# Reshaping a Minibinder Against a DUF3889 Protein

The starting design was a helical minibinder of 71 residues, which laid its first two helices against a DUF3889 domain-containing protein from Bacillaceae. Every structure described here, and every gain or loss, was estimated by computation rather than measured.

Target sequence: MKLLRTVPFLLLIGIFYWTIGVQAQIPPYAKWGQVAMKETKERYPNADIIDYHHIGRDTGTSTSTEKFKLWLKEDTREFGLLITITFDKQTEEIIDITSGETTRQQYNRV

Starting design: DEERRRAAIAILEEFARKAKQGDDEGAKDLAMIFYTENGELYEEFLKDPKYAPYLKEAERRFGFADYFRNQ

In silico complex, binder last:
């Protein structure tokens, strides 16, 4: 009797296998977006990130950049943050992460 | 489009992995990326029993409705 109640559980494990054309392959913008959010929390530990957008990617000869805009809220202010991540095209090693604060008007222009 | 939908699914599945691993901060970041970049797919995925539980879990944990009211 108890074993019959657990049969549906084993069937759920089996269903898990067939779904898999895609393994841990989130799109590049989402991967670099995670890096941008982590860096922002380190630089602004008391801010809430309340908006996020990937602006774009520029590909150079040996490096690429990923750019993001975030809207941050601290107790006393809200502001935008533009983040640029520069990385080696082949190795994906981070070369530099820069950021700059924006007004709402500047944020909306990008 | 199928490529955008596939990308959105990958983000939701990674969210679920982070949540199961106890990485709440990483899970929250991925859920925010999903909602802000794929908001037009949100209603479709709420109707899909395969992915609706992921969205409901994100809402339960993080309260996403307030994040995206201004979308």
């Amino acid at each position: 009797m108890k074993l019959l109640r657990t049969v549906p559980f084993l069937l759920l494990i089996g269903i898990f296998y067939w779904t898999i054309g895609v393994q841990a392959q989130i799109p590049p913008y989402a991967k670099w977006g995670q890096v941008a959010m982590k860096e922002t929390k380190e630089r602004y530990p008391n801010a809430d990130i309340i908006d996020y957008h990937h602006i774009g990617r520029d590909t150079g000869t040996s490096t690429s950049t990923e750019k993001f805009k975030l809207w941050l809220k601290e107790d006393t202010r809200e502001f935008g943050l533009l983040i640029t991540i520069t990385f080696d095209k082949q190795t994906e090693e981070i070369i530099d992460i820069t950021s700059g604060e924006t007004t709402r008007q500047q944020y909306n222009r990008v | 489009d199928e490529e955008r939908r596939r990308a959105a699914i990958a983000i939701l599945e990674e969210f679920a992995r982070k949540a199961k691993q106890g990485d709440d901060e990483g899970a929250k970041d991925l859920a925010m990326i999903f909602y802000t970049e794929n908001g037009e797919l949100y209603e479709e995925f709420l109707k899909d029993p395969k992915y609706a539980p992921y969205l409901k879990e994100a809402e339960r944990r993080f309260g996403f409705a307030d994040y995206f009211r201004n979308q």

On binder helix 1, Ala7, Ala10, Ile11 and Glu14 covered the target's loop residues Ile26 and Pro27 and nearby Ala30. Binder helix 2 spanned a target helix and strand: Met32 and Ile33 provided nonpolar packing, Thr36 and Glu37 hydrogen-bonded to the strand's backbone, and Glu25 and Asp29 formed salt bridges with target Lys41. Each step modified the template, meaning the best design so far.

## Step 1: E14D and T36S

Binder Glu14 rested on target Ile26, while Thr36 packed against target Tyr52 and hydrogen-bonded to its backbone. With both side chains trimmed, the predicted effect was negative, and the template was retained. Asp14 and Ser36 preserved those interactions, and binder Ile33 added contacts with target Gln34 and Met37, so the contacts did not explain the loss.

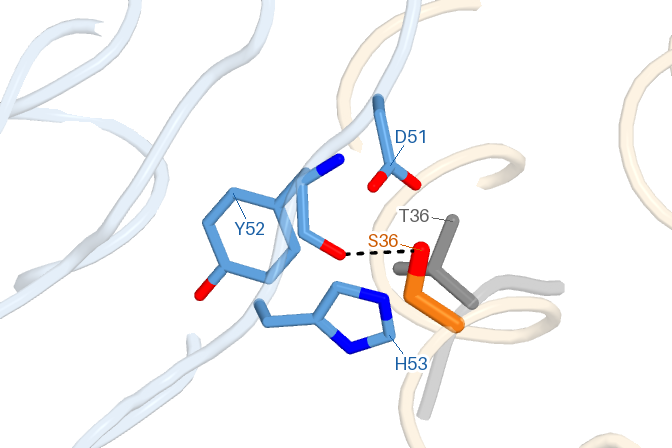
T36S beside target Asp51, Tyr52 and His53, with the old side chain gray, the new one orange and target residues blue. Only one of the repeated predictions is pictured each time, with dashes for its possible hydrogen bonds; some don't hold up in repeat predictions, and the text doesn't count them.

## Step 2: I11F and R17I

In binder helix 1, Ile11 lay against target Pro27 and Ala30, and Arg17 grazed target Ala24. Substituting both gave a much poorer predicted binder. Phe11 additionally reached target Ile26 and Ile17 brushed target Tyr17, but the binder shifted and its Glu14 left Ile26. The aromatic ring may have been too bulky for the original fit, although neither substitution was tested alone.

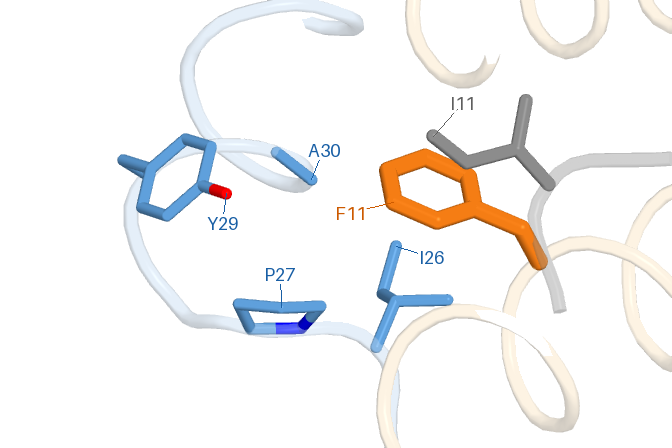
I11F with target Ile26, Pro27, Tyr29 and Ala30.

## Step 3: I11M and I33V

Both binder isoleucines touched target Ala30, with Ile11 also meeting target Pro27, and Ile33 meeting target Gly33 and Tyr52. The predicted loss was large, and the variant could not be placed reliably on the target. A more flexible methionine and a shorter valine perhaps fitted this patch poorly despite being nonpolar.

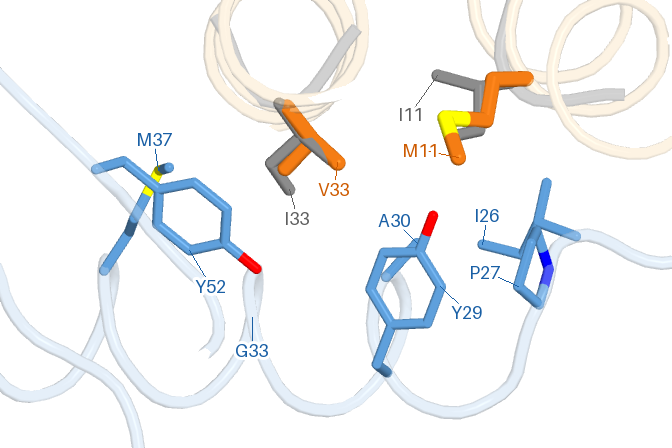
I11M and I33V near target Pro27, Ala30, Gly33 and Tyr52.

## Step 4: R6Q and I33M

Binder Arg6 had no consistent partner, whereas Ile33 sat between the target's helix and Tyr52. By the model, the variant was less likely to bind. Gln6 skimmed target Ala24, and Met33 exchanged target Gly33 for Gln34. Although binder Glu37 gained packing with target His53, binder Ile11, Thr36 and Glu37 each lost packing elsewhere, suggesting that methionine's longer, unbranched shape disturbed its neighbors.

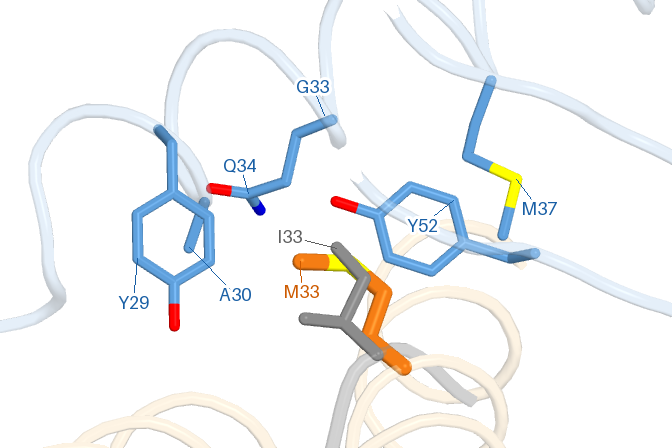
I33M among target Ala30, Gly33, Gln34 and Tyr52.

## Step 5: E14Y and E25D

Binder Glu14 leaned on target Ile26, and Glu25 paired with target Lys41. Replacing them produced a predicted loss. Tyr14 still met Ile26, but binder Ala10 no longer did, and Asp25 scarcely reached Lys41. Either crowding by the ring or the missing salt bridge could have been responsible.

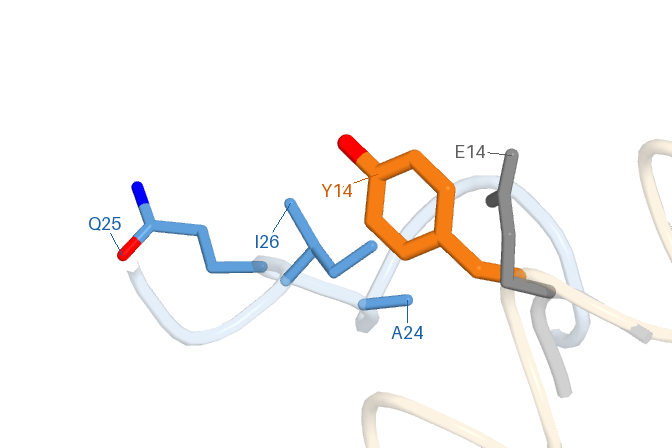
E14Y alongside target Ala24, Gln25 and Ile26.

## Step 6: E14K and I33M

These substitutions reversed the charge of binder Glu14, beside target Ile26, and removed the branch of binder Ile33, over target Ala30, Gly33 and Tyr52. The predicted effect was strongly negative, with no dependable binding arrangement. Because I33M had accompanied a milder loss in step 4, Lys14 may have added a penalty.

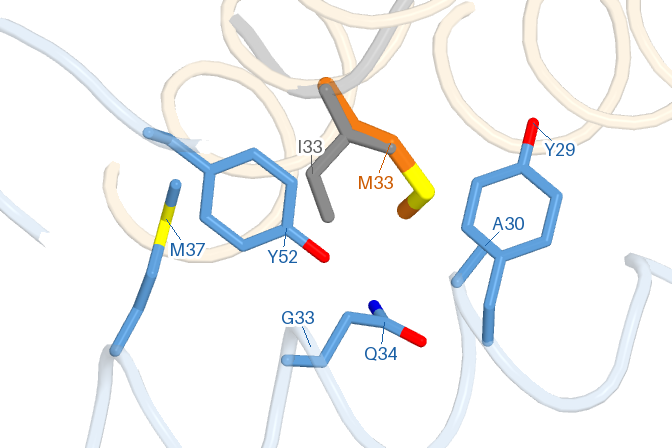
I33M near target Ala30, Gly33 and Tyr52, with the variant overlaid on the template's pose.

## Step 7: F15Y and Y42A

Neither Phe15 in binder helix 1 nor Tyr42 in helix 2 made lasting contact with the target. The variant was a better predicted binder and became the template. Tyr15 and Ala42 also stayed off the interface, but binder Met32 now touched target Asp51. The benefit was presumably indirect, perhaps through the way the binder's helices settled together, and could not be assigned to either substitution.

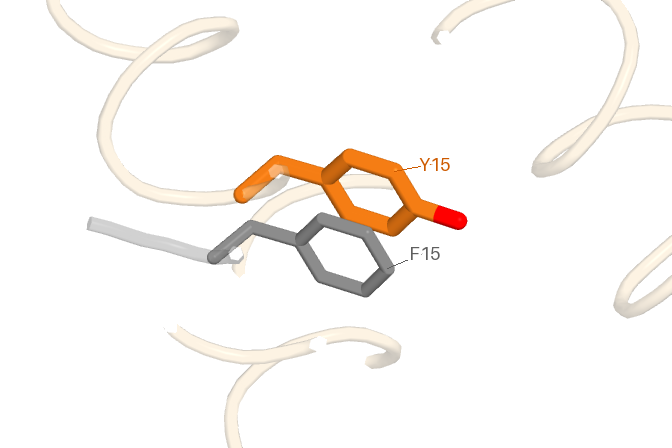
F15Y, with no target residue near enough to be drawn.

## Step 8: K18Y and M32N

Binder Lys18 lightly touched target Gln34, while Met32 nestled among target Met37, Ile49, Ile50, Asp51 and Tyr52. The substitutions brought a large predicted loss. Tyr18 hydrogen-bonded to Gln34, but Asn32 made only glancing contact with Ile49 and Tyr52. A short polar amide probably could not cover the largely nonpolar surface that methionine had buried.

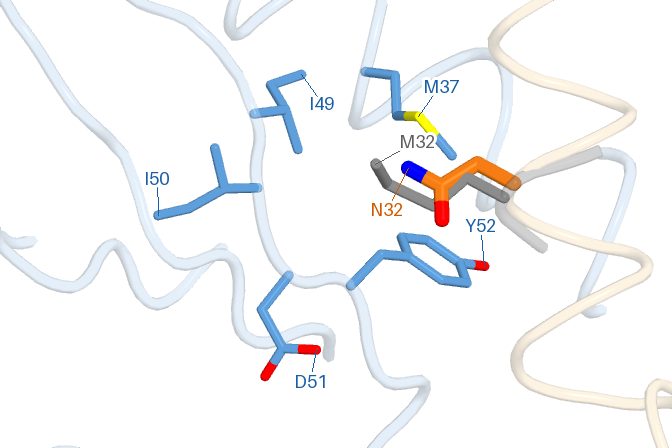
M32N facing target Met37, Ile49, Ile50, Asp51 and Tyr52.

## Step 9: E37D and Y67D

Binder Glu37 packed against target Tyr29 and Tyr52 and hydrogen-bonded to the backbone of target His54. From binder helix 4, Tyr67 bonded to the backbone of target Ile50. The variant was a poorer predicted binder. Asp37 kept only Tyr29, Asp67 disengaged, and binder Ile11 lost a contact with target Tyr29. Losing backbone hydrogen bonds along the target strand was a plausible cause.

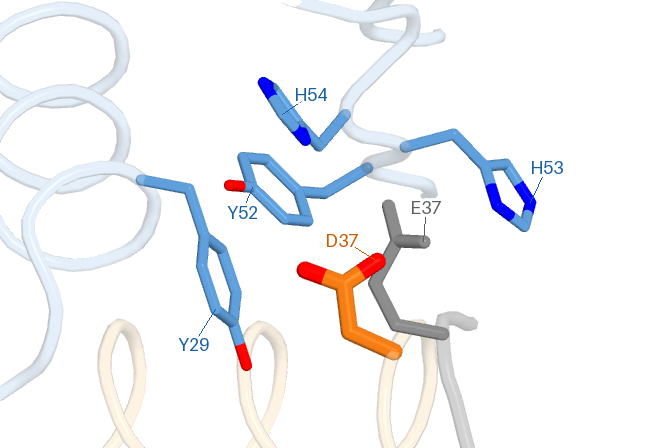
E37D with target Tyr29, Tyr52, His53 and His54.

## Step 10: E25D and T36S

In binder helix 2, Glu25 formed a salt bridge with target Lys41, and Thr36 met target Tyr52 through packing and a backbone hydrogen bond. Trimming both yielded a predicted gain, and both substitutions were carried forward.

Those interactions survived, and Ser36 added a hydrogen bond to target His53. Binder Tyr67 gained packing and a hydrogen bond with target Asp51, while binder Met32 left Asp51 and binder Glu37 left Tyr52. Smaller side chains may have permitted a better polar fit along the strand. Each substitution had earlier appeared in a loss, which might have reflected the accompanying Glu14 replacements or the older template.

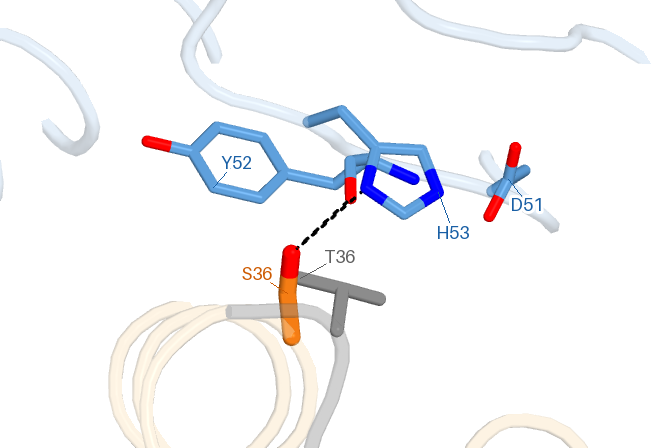
T36S next to target Asp51, Tyr52 and His53.

## Step 11: A16G and E37D

Binder Ala16 had no regular target contact, and Glu37 by now packed only against target Tyr29. The variant was more likely to bind, by the model, and became the template. Gly16 remained off the interface, Asp37 retained Tyr29, and binder Tyr67 recovered its hydrogen bond to the backbone of target Ile50. Glutamate's extra length had apparently become dispensable. The result also cast suspicion on Y67D in step 9, though the templates differed.

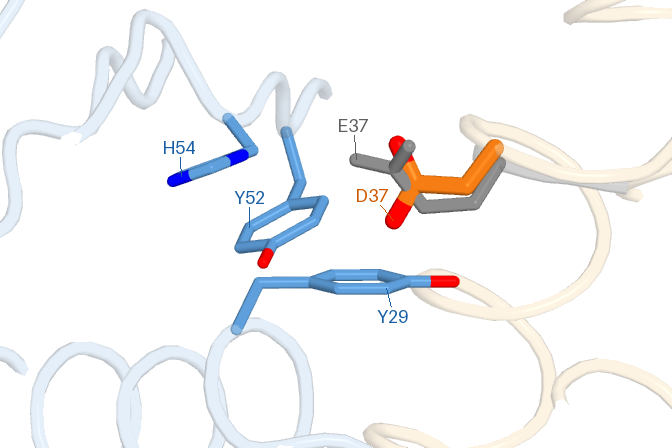
E37D beside target Tyr29, Tyr52 and His54.

## Step 12: R17Y and F68K

Binder Arg17 just reached target Ala24, and Phe68 in helix 4 lay against target His53. The predicted effect of replacing them was strongly negative. Neither new residue held a contact, and hydrogen bonds disappeared between binder Tyr67 and target Ile50 and between binder Gln71 and target Asp51. The phenylalanine ring may have steadied this whole end of the binder.

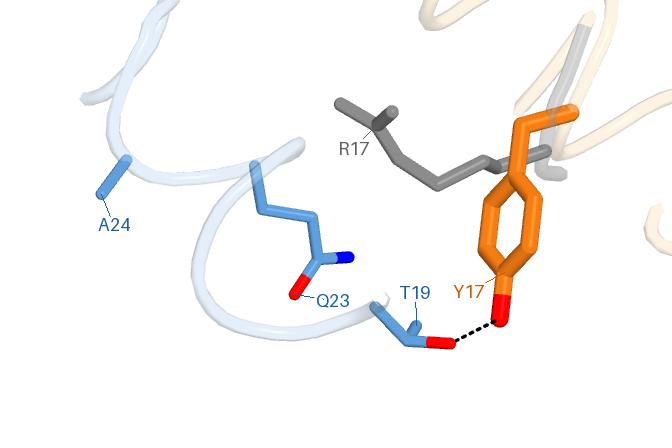
R17Y near target Thr19, Gln23 and Ala24.

## Step 13: A10E and Y67F

Binder Ala10 touched target Ile26, while Tyr67 hydrogen-bonded to target Asp51 and the Ile50 backbone. The model made this variant far less likely to bind. Glu10 rested on target Gln25 instead, and Phe67 merely grazed the strand. Phenylalanine lacks the hydroxyl needed for those hydrogen bonds, a likely cost, although a charge beside nonpolar Ile26 could also have contributed.

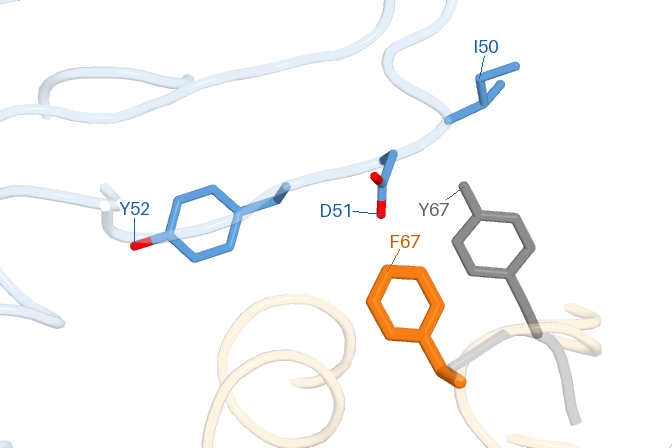
Y67F opposite target Ile50, Asp51 and Tyr52.

## Step 14: A7L and K28G

Binder Ala7 sat against target Pro27, and Lys28 in helix 2 had no persistent target partner. A large predicted loss followed their replacement. Leu7 still met Pro27 and Gly28 made no steady contact, but binder Tyr67 lost its bond to target Ile50. The local contacts explained little. Leucine's bulk might have nudged the binder, or glycine might have loosened its main binding helix.

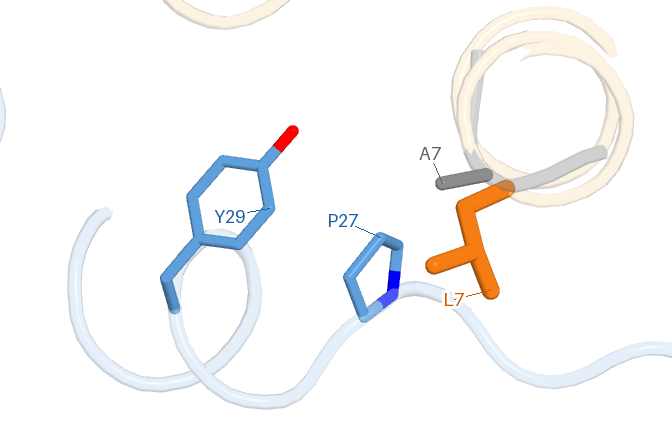
A7L with target Pro27 and Tyr29.

## Step 15: D37V and F68N

Binder Asp37 and Phe68 rested on target Tyr29 and His53, respectively. The variant was a far poorer predicted binder. Val37 kept Tyr29, but Asn68 let go of His53. Binder Ile33 also lost target Gln34, and binder Tyr67 lost its backbone hydrogen bond. The resemblance to step 12 pointed toward the missing aromatic ring, without clearing valine.

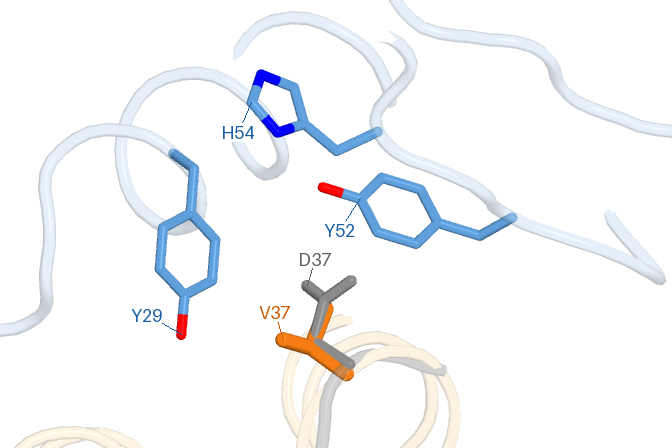
D37V near target Tyr29, Tyr52 and His54.

## Step 16: D29S and Y67L

Binder Asp29 touched target Met37 and paired with target Lys41, while Tyr67 engaged target Ile50 and Asp51. The predicted loss was large. Ser29 kept Met37 and hydrogen-bonded to target Gln34, and binder Ile33 reached Met37 too. However, the salt bridge was gone and Leu67 had no stable contact. The new interactions presumably could not replace the lost polar anchors.

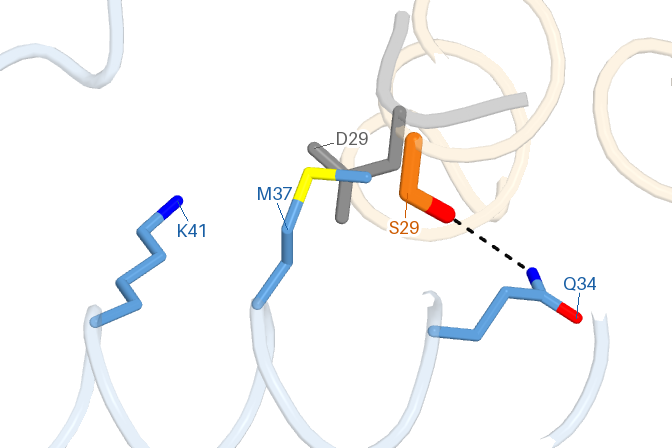
D29S among target Gln34, Met37 and Lys41.

## Step 17: S36M and Q71H

Binder Ser36 hydrogen-bonded to target His53 and the Tyr52 backbone, and the binder's terminal Gln71 bonded to target Asp51 and His53. By the model, the variant was much less likely to bind. Met36 retained only packing with Tyr52, while His71 touched both former partners but bonded only to His53. Binder Ile33 gained target Met37, yet extra packing seemed a poor exchange for hydrogen bonds to the strand.

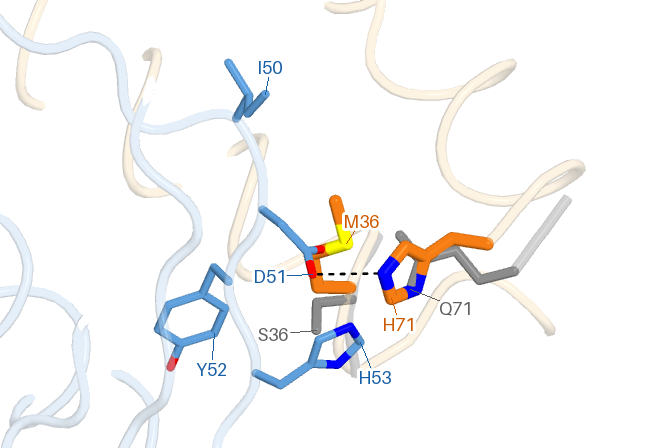
S36M and Q71H along target Ile50, Asp51, Tyr52 and His53.

## Step 18: I33K and N38D

Binder Ile33 fitted against target Ala30, Gly33, Gln34 and Tyr52, while Asn38 brushed target Tyr29. The predicted effect was strongly negative, and no trustworthy placement emerged. Burying lysine's charge in a mostly nonpolar site was the likelier problem, though the effect of Asp38 was not separated.

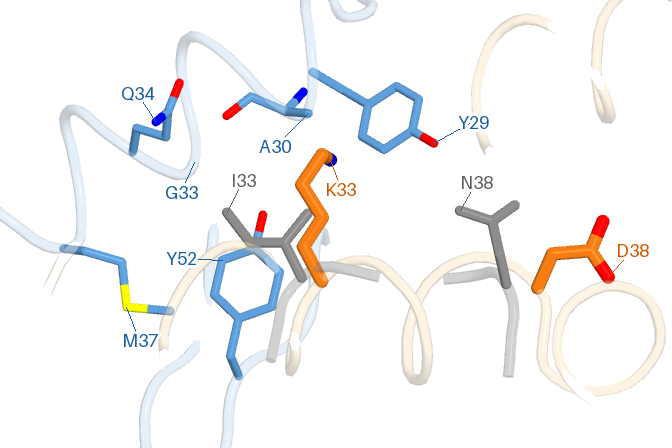
I33K and N38D near target Tyr29, Ala30, Gly33 and Tyr52, with the variant overlaid on the template's pose.

## The final design

The template from step 11 was the best overall and a far better predicted binder than the start, with a confidently modelled interface. It carried F15Y, A16G, E25D, T36S, E37D and Y42A.

Final design: DEERRRAAIAILEEYGRKAKQGDDDGAKDLAMIFYSDNGELAEEFLKDPKYAPYLKEAERRFGFADYFRNQ

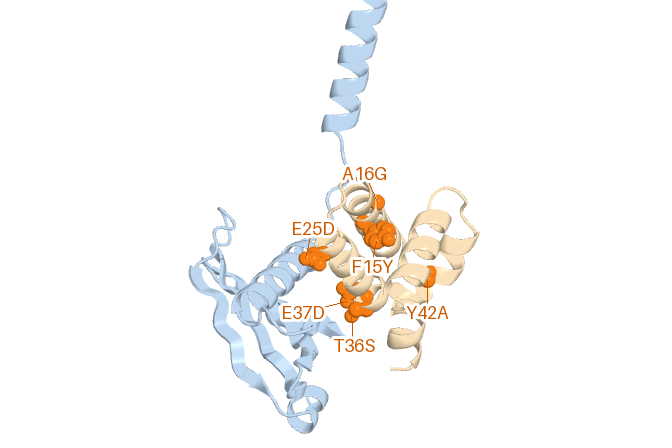
The whole final complex, with the target pale blue, the binder pale orange and side chains that differ from the start as orange spheres.

## What this target wants from a binder

The predictions favor a closely fitted nonpolar center, with binder Met32 against target Met37, Ile49, Ile50 and Tyr52, and binder Ile33 over target Ala30 and Gly33. Beside target Ile26 and Pro27, they favor keeping the binder's small Ala7 and Ala10, branched Ile11, and Glu14.

Along the target strand, the modelled preference is for hydrogen bonds backed by aromatic packing: a small hydroxyl at binder position 36 for target Tyr52 and His53, tyrosine at 67 for target Ile50 and Asp51, phenylalanine at 68 against His53, and glutamine at 71 for Asp51 and His53. Binder Asp29 complements target Lys41, and aspartate suffices at binder position 37 against target Tyr29.

Since substitutions came in pairs, these individual preferences remain inferences. The predictions nevertheless argue against polar or charged residues at binder positions 32 and 33, reshaping either central isoleucine, adding bulk beside the target loop, and removing the ring at 68 or the hydroxyls at 36 and 67.